# Substitutions in a minibinder against a maleylpyruvate isomerase domain protein

The target was a mycothiol-dependent maleylpyruvate isomerase metal-binding domain-containing protein from Actinomycetota, possibly one domain of it.

Target sequence: MNSLETSGNHVISAVDELVRVLSPTSDWDWNLPTPSLDWTQAQTAMHTMRACLEYSYQVVGKNMETYQPVLFEKKEGATPADFLPMIATAGRVLQRVVKTASLTDRAWHAYGISDPVGFAAMGVVEVTVHTYDLAKGFGLNFVPSKELADFAIERLFRDTVEFPLVPESDSGSLLLWCAGRIELENSPQRQGWKWNGCVR

Starting minibinder, 82 residues: MITEAEFKALLANGPPDLDDAAEKALAKRLAESALKGGWSPQAKRQLREYIRFGRKGGSLGPSALDDMDPSDADVIRAFLDQ

This is the structural model for those sequences.
């Protein structure tokens, strides 16, 4: 399986996991705040969907200077039961455009001109880290999987971690630390963070 | 003062991994430079997206600026209001 196909499949795994984790909470109060964010739970979920669609536009559009000037928004009255499956659909859009792209395609991102594999990795971070945020906001436990975390760290966070990395068997916690969500032993919680989307 | 060309080079090579204090200082310097330095509309648009993604959770609303010293936040807000 080539890197475009593998990267796209990681996006699918991430969005299917988000929906699986959060669908049981569909009738809960989604107007509660998301911990550590300035958003409600509903707003965090909608941001996650938008990230997948915006990255899909970048992969196909190949704009080297800016994002496309489009705003994605749910229709008035959409409920969590309506829009959670739309996150999975948005992830499938991103997967399909990544799978059919060229390894030499480039598009602008604020944190580095990136390629389809890079946009897939950025999509995975948006989805799996926000799954953590949403789960925490509902009192549920969730940690990103080793497979998704390893993919994201290798593609976006190599500058953040020393090479070679010898993780203590929990790549999911390392990704959460990279994204400023938790502290690790001997590594205080980051107060700010960035990924690097550039092709190396 | 950071020039438009220097900012575009920073974007092309990807941003360095900075701690929070350094990130806030860089964002302020970029906003000041864009306000005073006659940057192109396109470079200003790129800076808006850079600032948007530089915050925890991706928020750039007024609450996103509450973590900064008020005078520093005013500089960034003045840029974003253009």
């Amino acid at each position: 399986m080539n890197s475009l196909e593998t990267s796209g499949n990681h996006v699918i795994s991430a969005v299917d996991e988000l929906v699986r984790v959060l669908s049981p909470t569909s009738d809960w109060d989604w107007n509660l705040p998301t911990p550590s964010l300035d958003w409600t739970q509903a707003q965090t979920a909608m941001h996650t969907m938008r990230a997948c669609l915006e990255y899909s536009y970048q992969v196909v559009g190949k704009n080297m200077e800016t994002y496309q000037p489009v705003l994605f928004e749910k229709k008035e009255g959409a409920t969590p039961a309506d829009f959670l499956p739309m996150i999975a659909t948005a992830g499938r859009v991103l997967q399909r455009v990544v799978k059919t792209a060229s390894l030499t395609d480039r598009a602008w991102h604020a944190y580095g001109i990136s390629d389809p594999v890079g946009f897939a990795a950025m999509g995975v971070v948006e989805v799996t880290v926000h799954t953590y945020d949403l789960a925490k906001g509902f009192g549920l436990n969730f940690v990103p999987s080793k497979e998704l975390a390893d993919f994201a760290i290798e593609r976006l966070f190599r500058d953040t971690v020393e090479f070679p990395l010898v993780p203590e068997s929990d790549s999911g916690s390392l990704l959460l630390w990279c994204a400023g969500r938790i502290e690790l032993e001997n590594s205080p919680q980051r107060q700010g963070w960035k990924w690097n989307g550039c092709v190396r | 003062m950071i020039t438009e060309a220097e900012f575009k080079a920073l974007l092309a090579n990807g941003p360095p991994d900075l701690d929070d204090a350094a990130e806030k200082a860089l964002a302020k310097r970029l906003a000041e430079s864009a306000l005073k330095g006659g940057w192109s509309p396109q470079a200003k648009r790129q800076l808006r997206e850079y600032i948007r993604f530089g915050r925890k959770g991706g928020s750039l609303g007024p609450s996103a600026l509450d973590d900064m010293d008020p005078s520093d936040a005013d500089v960034i807000r003045a840029f974003l209001d253009q």

The site consisted mostly of target loops, including S36–W39, E65–Y67, W108–I113 and R190–K194, together with the helical residues H47, E126, H130 and T160. The binder engaged it mainly through its third helix and the stretch from P15 to E23. All structures and outcomes below are computed predictions, plausible but untested by experiment. Each step modified the best design so far, termed the incumbent.

Step 1. Q46V and F53Y in the binder, when compared with the starting design, produced looser predicted binding. Binder Q46 had hydrogen-bonded to the backbone of target E65 and rested on W108, while binder F53 had lain against target Y67 and H109–Y111. The variant could not be placed reliably, so its contacts were unknown. Neither substitution could be blamed individually, and both were dropped.

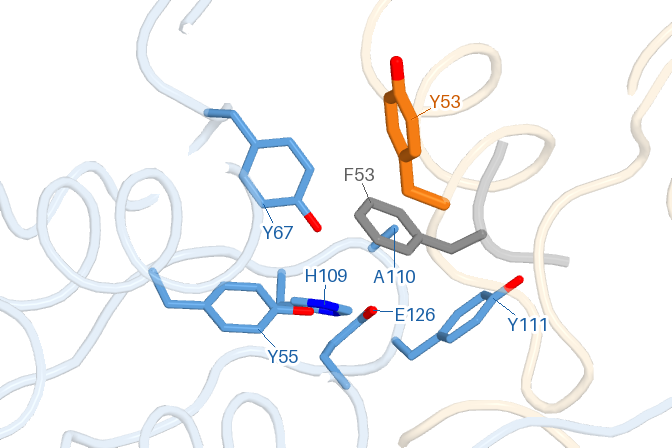
F53Y, overlaid on the earlier pose near target Y67 and H109–Y111, with the old side chain gray, the new one orange and target residues blue. The close-ups each come from a single predicted structure, whose polar contacts are dashed; the discussion ignores those that don't recur across predictions.

Step 2. Swapped into the incumbent, F53M and G57E boosted predicted binding. Binder M53 kept contact with target Y111 and reached W195. Where glycine had only grazed the target, E57 hydrogen-bonded to target H130 and, through its backbone, to W193. These bonds may have outweighed repulsion from nearby target E126, although the two substitutions were not separated. Both were carried forward.

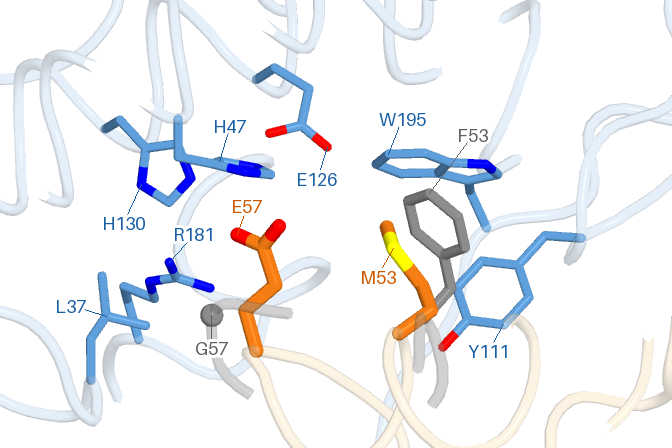
F53M and G57E with target H47, Y111, E126, H130 and W195.

Step 3. Against the incumbent, D20A likely won on predicted binding. Both side chains, in the second helix, lay against target Q191. Elsewhere, binder A12 gained a backbone hydrogen bond with target I113, and binder G54 lost one to target Y111. Alanine perhaps preserved the packing without the cost of stripping water from an unpaired carboxylate. It was retained.

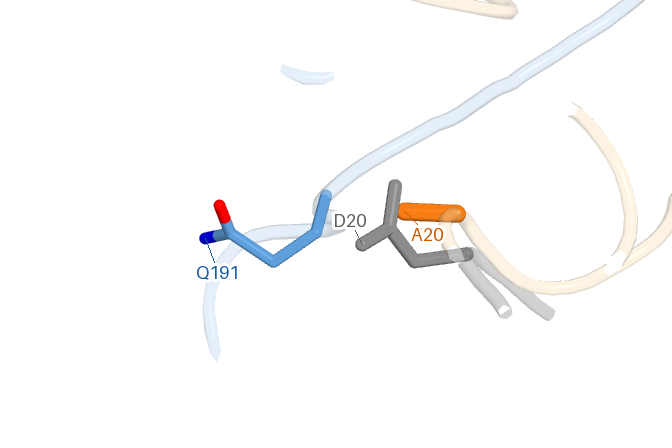
D20A beside target Q191.

Step 4. D17V produced much looser modelled binding than the incumbent. This loop aspartate had formed a salt bridge with target R190 and hydrogen bonds to T160 and the K194 backbone. Valine, whose side chain can do neither, merely touched target D159. The backbone bonds from binder L11 and A12 to target G112 and I113 also disappeared. Loss of the polar anchor probably explained the decline, and D17 stayed.

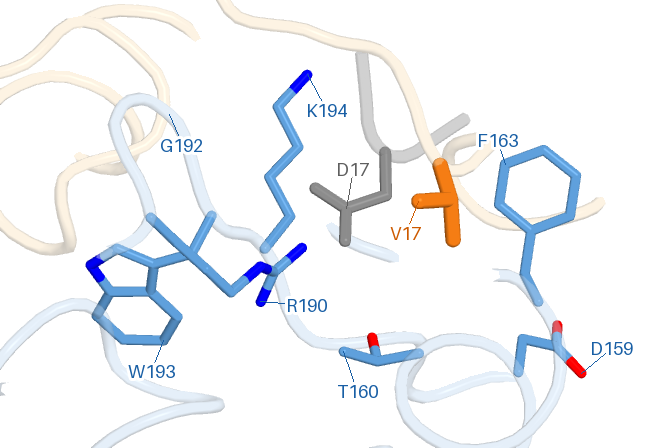
D17V among target D159, T160, R190 and K194.

Step 5. Introduced together, N13W and K56V severely impaired predicted binding. Binder position 13, in the first helix, only brushed target N196 and C198 with either residue, and V56, like lysine, rested on target W39. The first helix lost its backbone bonds to target G112 and I113, but the local contacts did not reveal which substitution was responsible. Neither was kept.

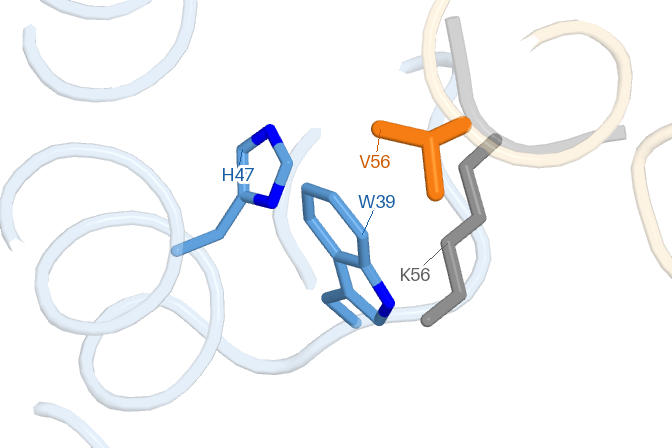
K56V beside target W39 and H47.

Step 6. Against the incumbent, L11M likely lost on computed binding. Leucine had packed against target W108 and shared a backbone hydrogen bond with G112, whereas methionine scarcely reached either. The longer, more flexible side chain may have seated the first helix less well. Leucine remained.

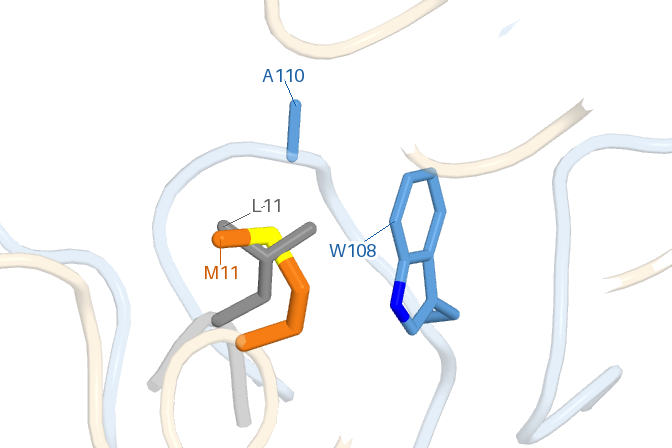
L11M near target W108 and A110.

Step 7. E49L, when compared with the incumbent, gave far looser predicted binding. Both residues lay against target Y67 and W108 from the third helix, so local packing did not explain the result. Hydrogen bonds were lost elsewhere, from binder A12 to target I113 and from binder Q42 to target E65. Aromatic neighbours evidently did not guarantee that a hydrophobic residue would help, and E49 was kept.

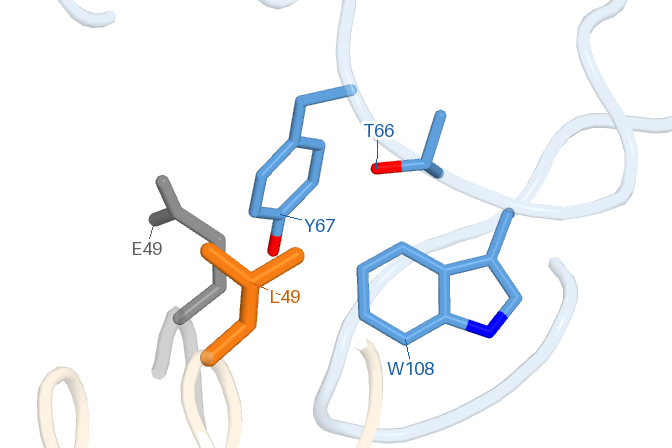
E49L with target T66, Y67 and W108.

Step 8. Swapped into the incumbent, N13D impaired modelled binding. Aspartate, like asparagine, made only glancing contact with target N196 and C198. Binder K56 gained a hydrogen bond to target H47, but the backbone bonds to target G112 and I113 were lost. This suggested that position 13 acted indirectly, through the placement of its neighbours. The incumbent stood.

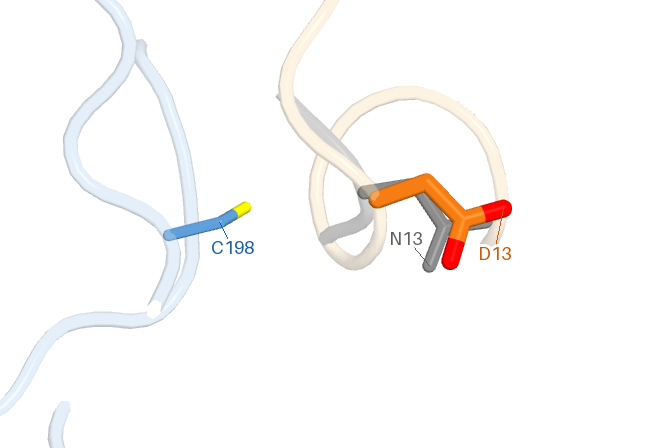
N13D near target C198.

Step 9. Against the incumbent, A12R with I76L was predicted to lose heavily on binding. Alanine had nestled against target I113 and bonded to its backbone, while arginine hardly engaged it. Binder position 76, in the fourth helix, had no persistent target contact in either form. Arginine's bulk was the more plausible cause, though it was not tested alone. Both substitutions were discarded.

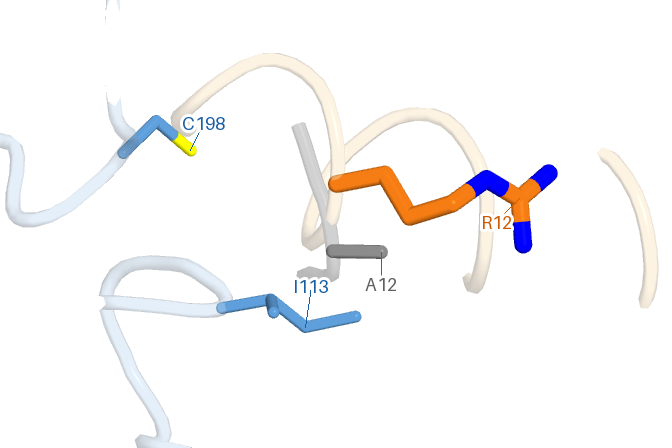
A12R near target I113 and C198.

Step 10. D17F and E57F together produced looser predicted binding. Binder F17 lay against target R190 but lacked the aspartate's salt bridge and hydrogen bonds. Binder F57 exchanged hydrogen bonds to target H47 and H130 for packing against E126, H130, W193 and W195. The aromatic contacts apparently did not repay the polar losses, and the pair was rejected.

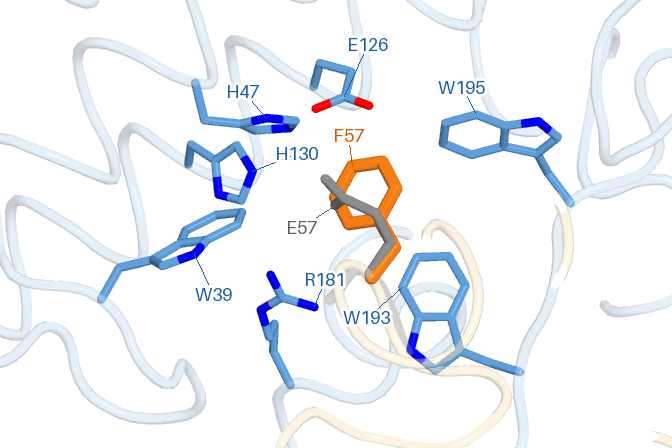
E57F among target H47, E126, H130, W193 and W195.

Step 11. Placed in the incumbent, G58I greatly impaired computed binding. This loop glycine had shared a backbone hydrogen bond with target W193. Isoleucine lost it and only skimmed target W39 and H47, while the binder shifted and gave up its bonds to target G112 and I113. The loop probably needed glycine's small size or conformational freedom, and G58 stayed.

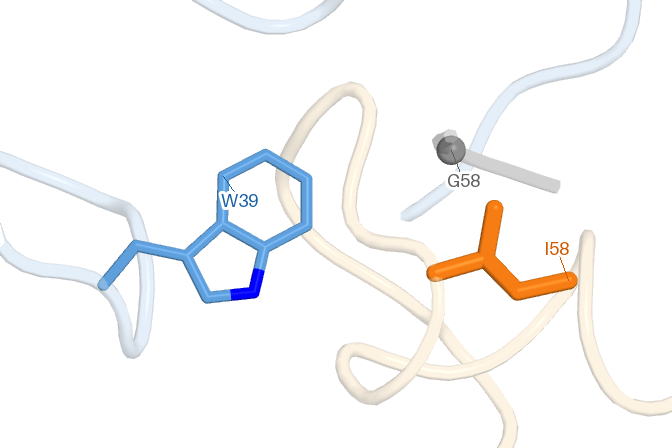
G58I near target W39, with the old binder overlaid on the new pose.

Step 12. Against the incumbent, K56E likely won on predicted binding by a wide margin. Glutamate rested on target W39 as lysine had. Binder Y50 and M53 gained packing against target A110 and Y67, respectively, while binder L11 lost its packing against target W108. A negative charge may have suited this region better, although no new salt bridge accounted for the gain. E56 was carried forward.

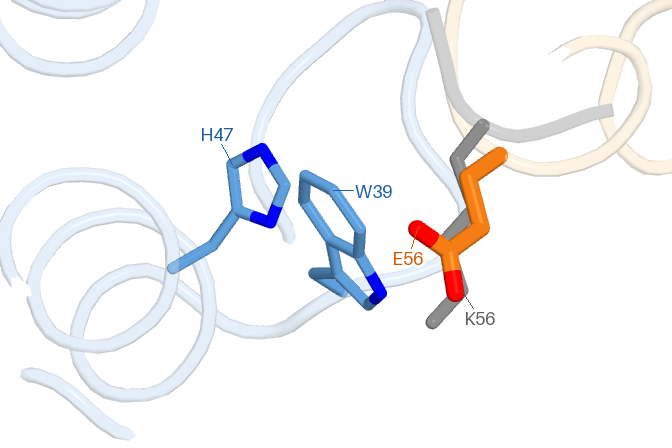
K56E beside target W39 and H47.

Step 13. L11S, when compared with the new incumbent, produced looser modelled binding. Serine kept the backbone bond with target G112 and added hydrogen bonds to W108 and the A110 backbone, but binder D17 and Y50 no longer packed against target K194. The added bonds may have done little more than replace bonds to water. Leucine was retained.

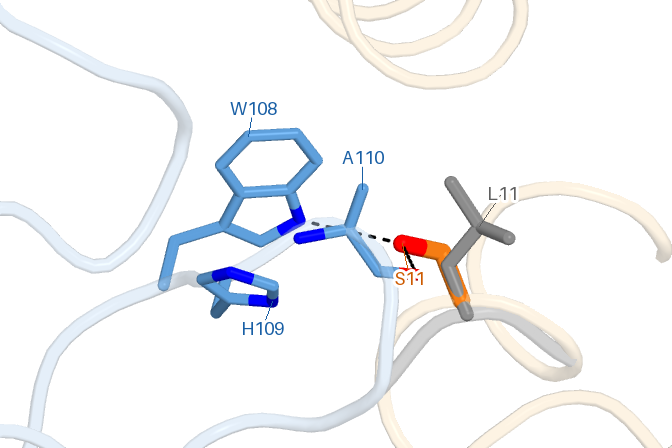
L11S with target W108, H109 and A110.

Step 14. Swapped into the incumbent, N13V and E57N sharply impaired predicted binding. Binder N57 hydrogen-bonded to target E126 and W193 and removed the like-charge pairing, but gave up the bonds to target H47 and H130. Binder position 13 stayed peripheral, yet the bonds to target G112 and I113 vanished, as in steps 5 and 8. Either substitution could have contributed, and neither was kept.

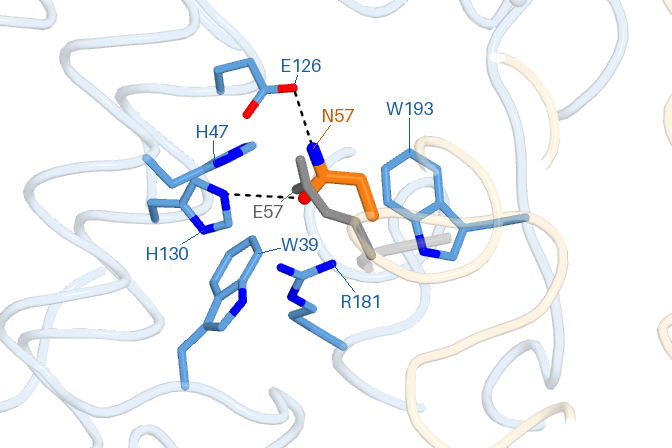
E57N among target H47, E126, H130 and W193.

Step 15. Against the incumbent, R52D likely lost on computed binding. The third-helix arginine had only grazed target Y67, and aspartate made no lasting contact, so direct interactions explained little. Binder A12 lost its bond to target I113, and binder D17 and Y50 lost packing against target K194. Aspartate's charge or poor helix propensity may have unsettled the binder. R52 remained.

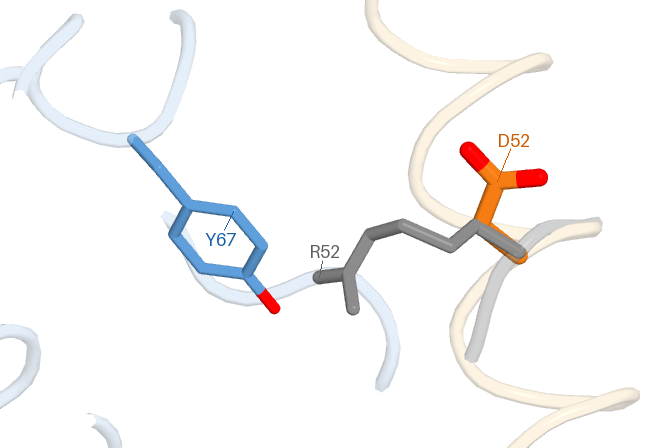
R52D near target Y67.

The best design overall came from step 12 and carried D20A, F53M, K56E and G57E. It was predicted to bind far better than the start, with a confidently modelled interface.

Final sequence: MITEAEFKALLANGPPDLDAAAEKALAKRLAESALKGGWSPQAKRQLREYIRMGREEGSLGPSALDDMDPSDADVIRAFLDQ

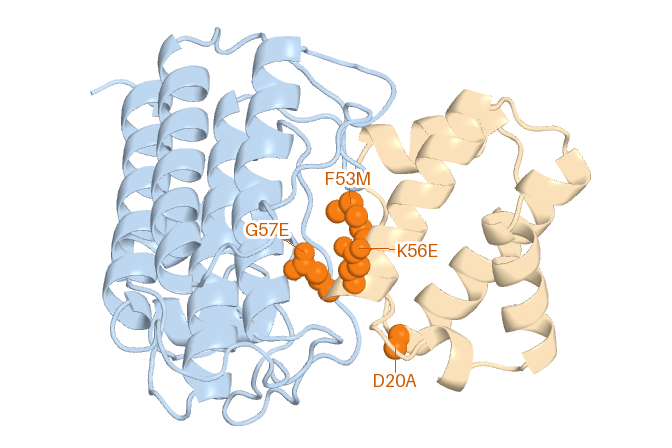
The final complex, with the target pale blue, the binder pale orange and the side chains that differ from the start as orange spheres.

The predictions favored a binder whose third helix covered the target's aromatic loops: Q42 and Q46 bonding to target E65, E49 against target Y67 and W108, and Y50 and M53 against target Y111. Further along, they favored glutamate over lysine at binder position 56, beside target W39. Binder E57 bonded to target H47 and H130, although its contribution was never isolated, and glycine at 58 let the backbone pair with target W193.

Nearer the binder's N-terminus, the predictions favored aspartate at 17 for target T160, R190 and K194, and alanine over aspartate at 20. Binder L11, A12 and N13 were best left intact, since the backbone pairing with target G112 and I113 was disrupted in many poorer variants. The binder changes disfavored were hydrophobic residues at 17 or 49, bulk at 58 and probably at 12, and aspartate at 13 or 52, despite the slight contact those two positions made with the target.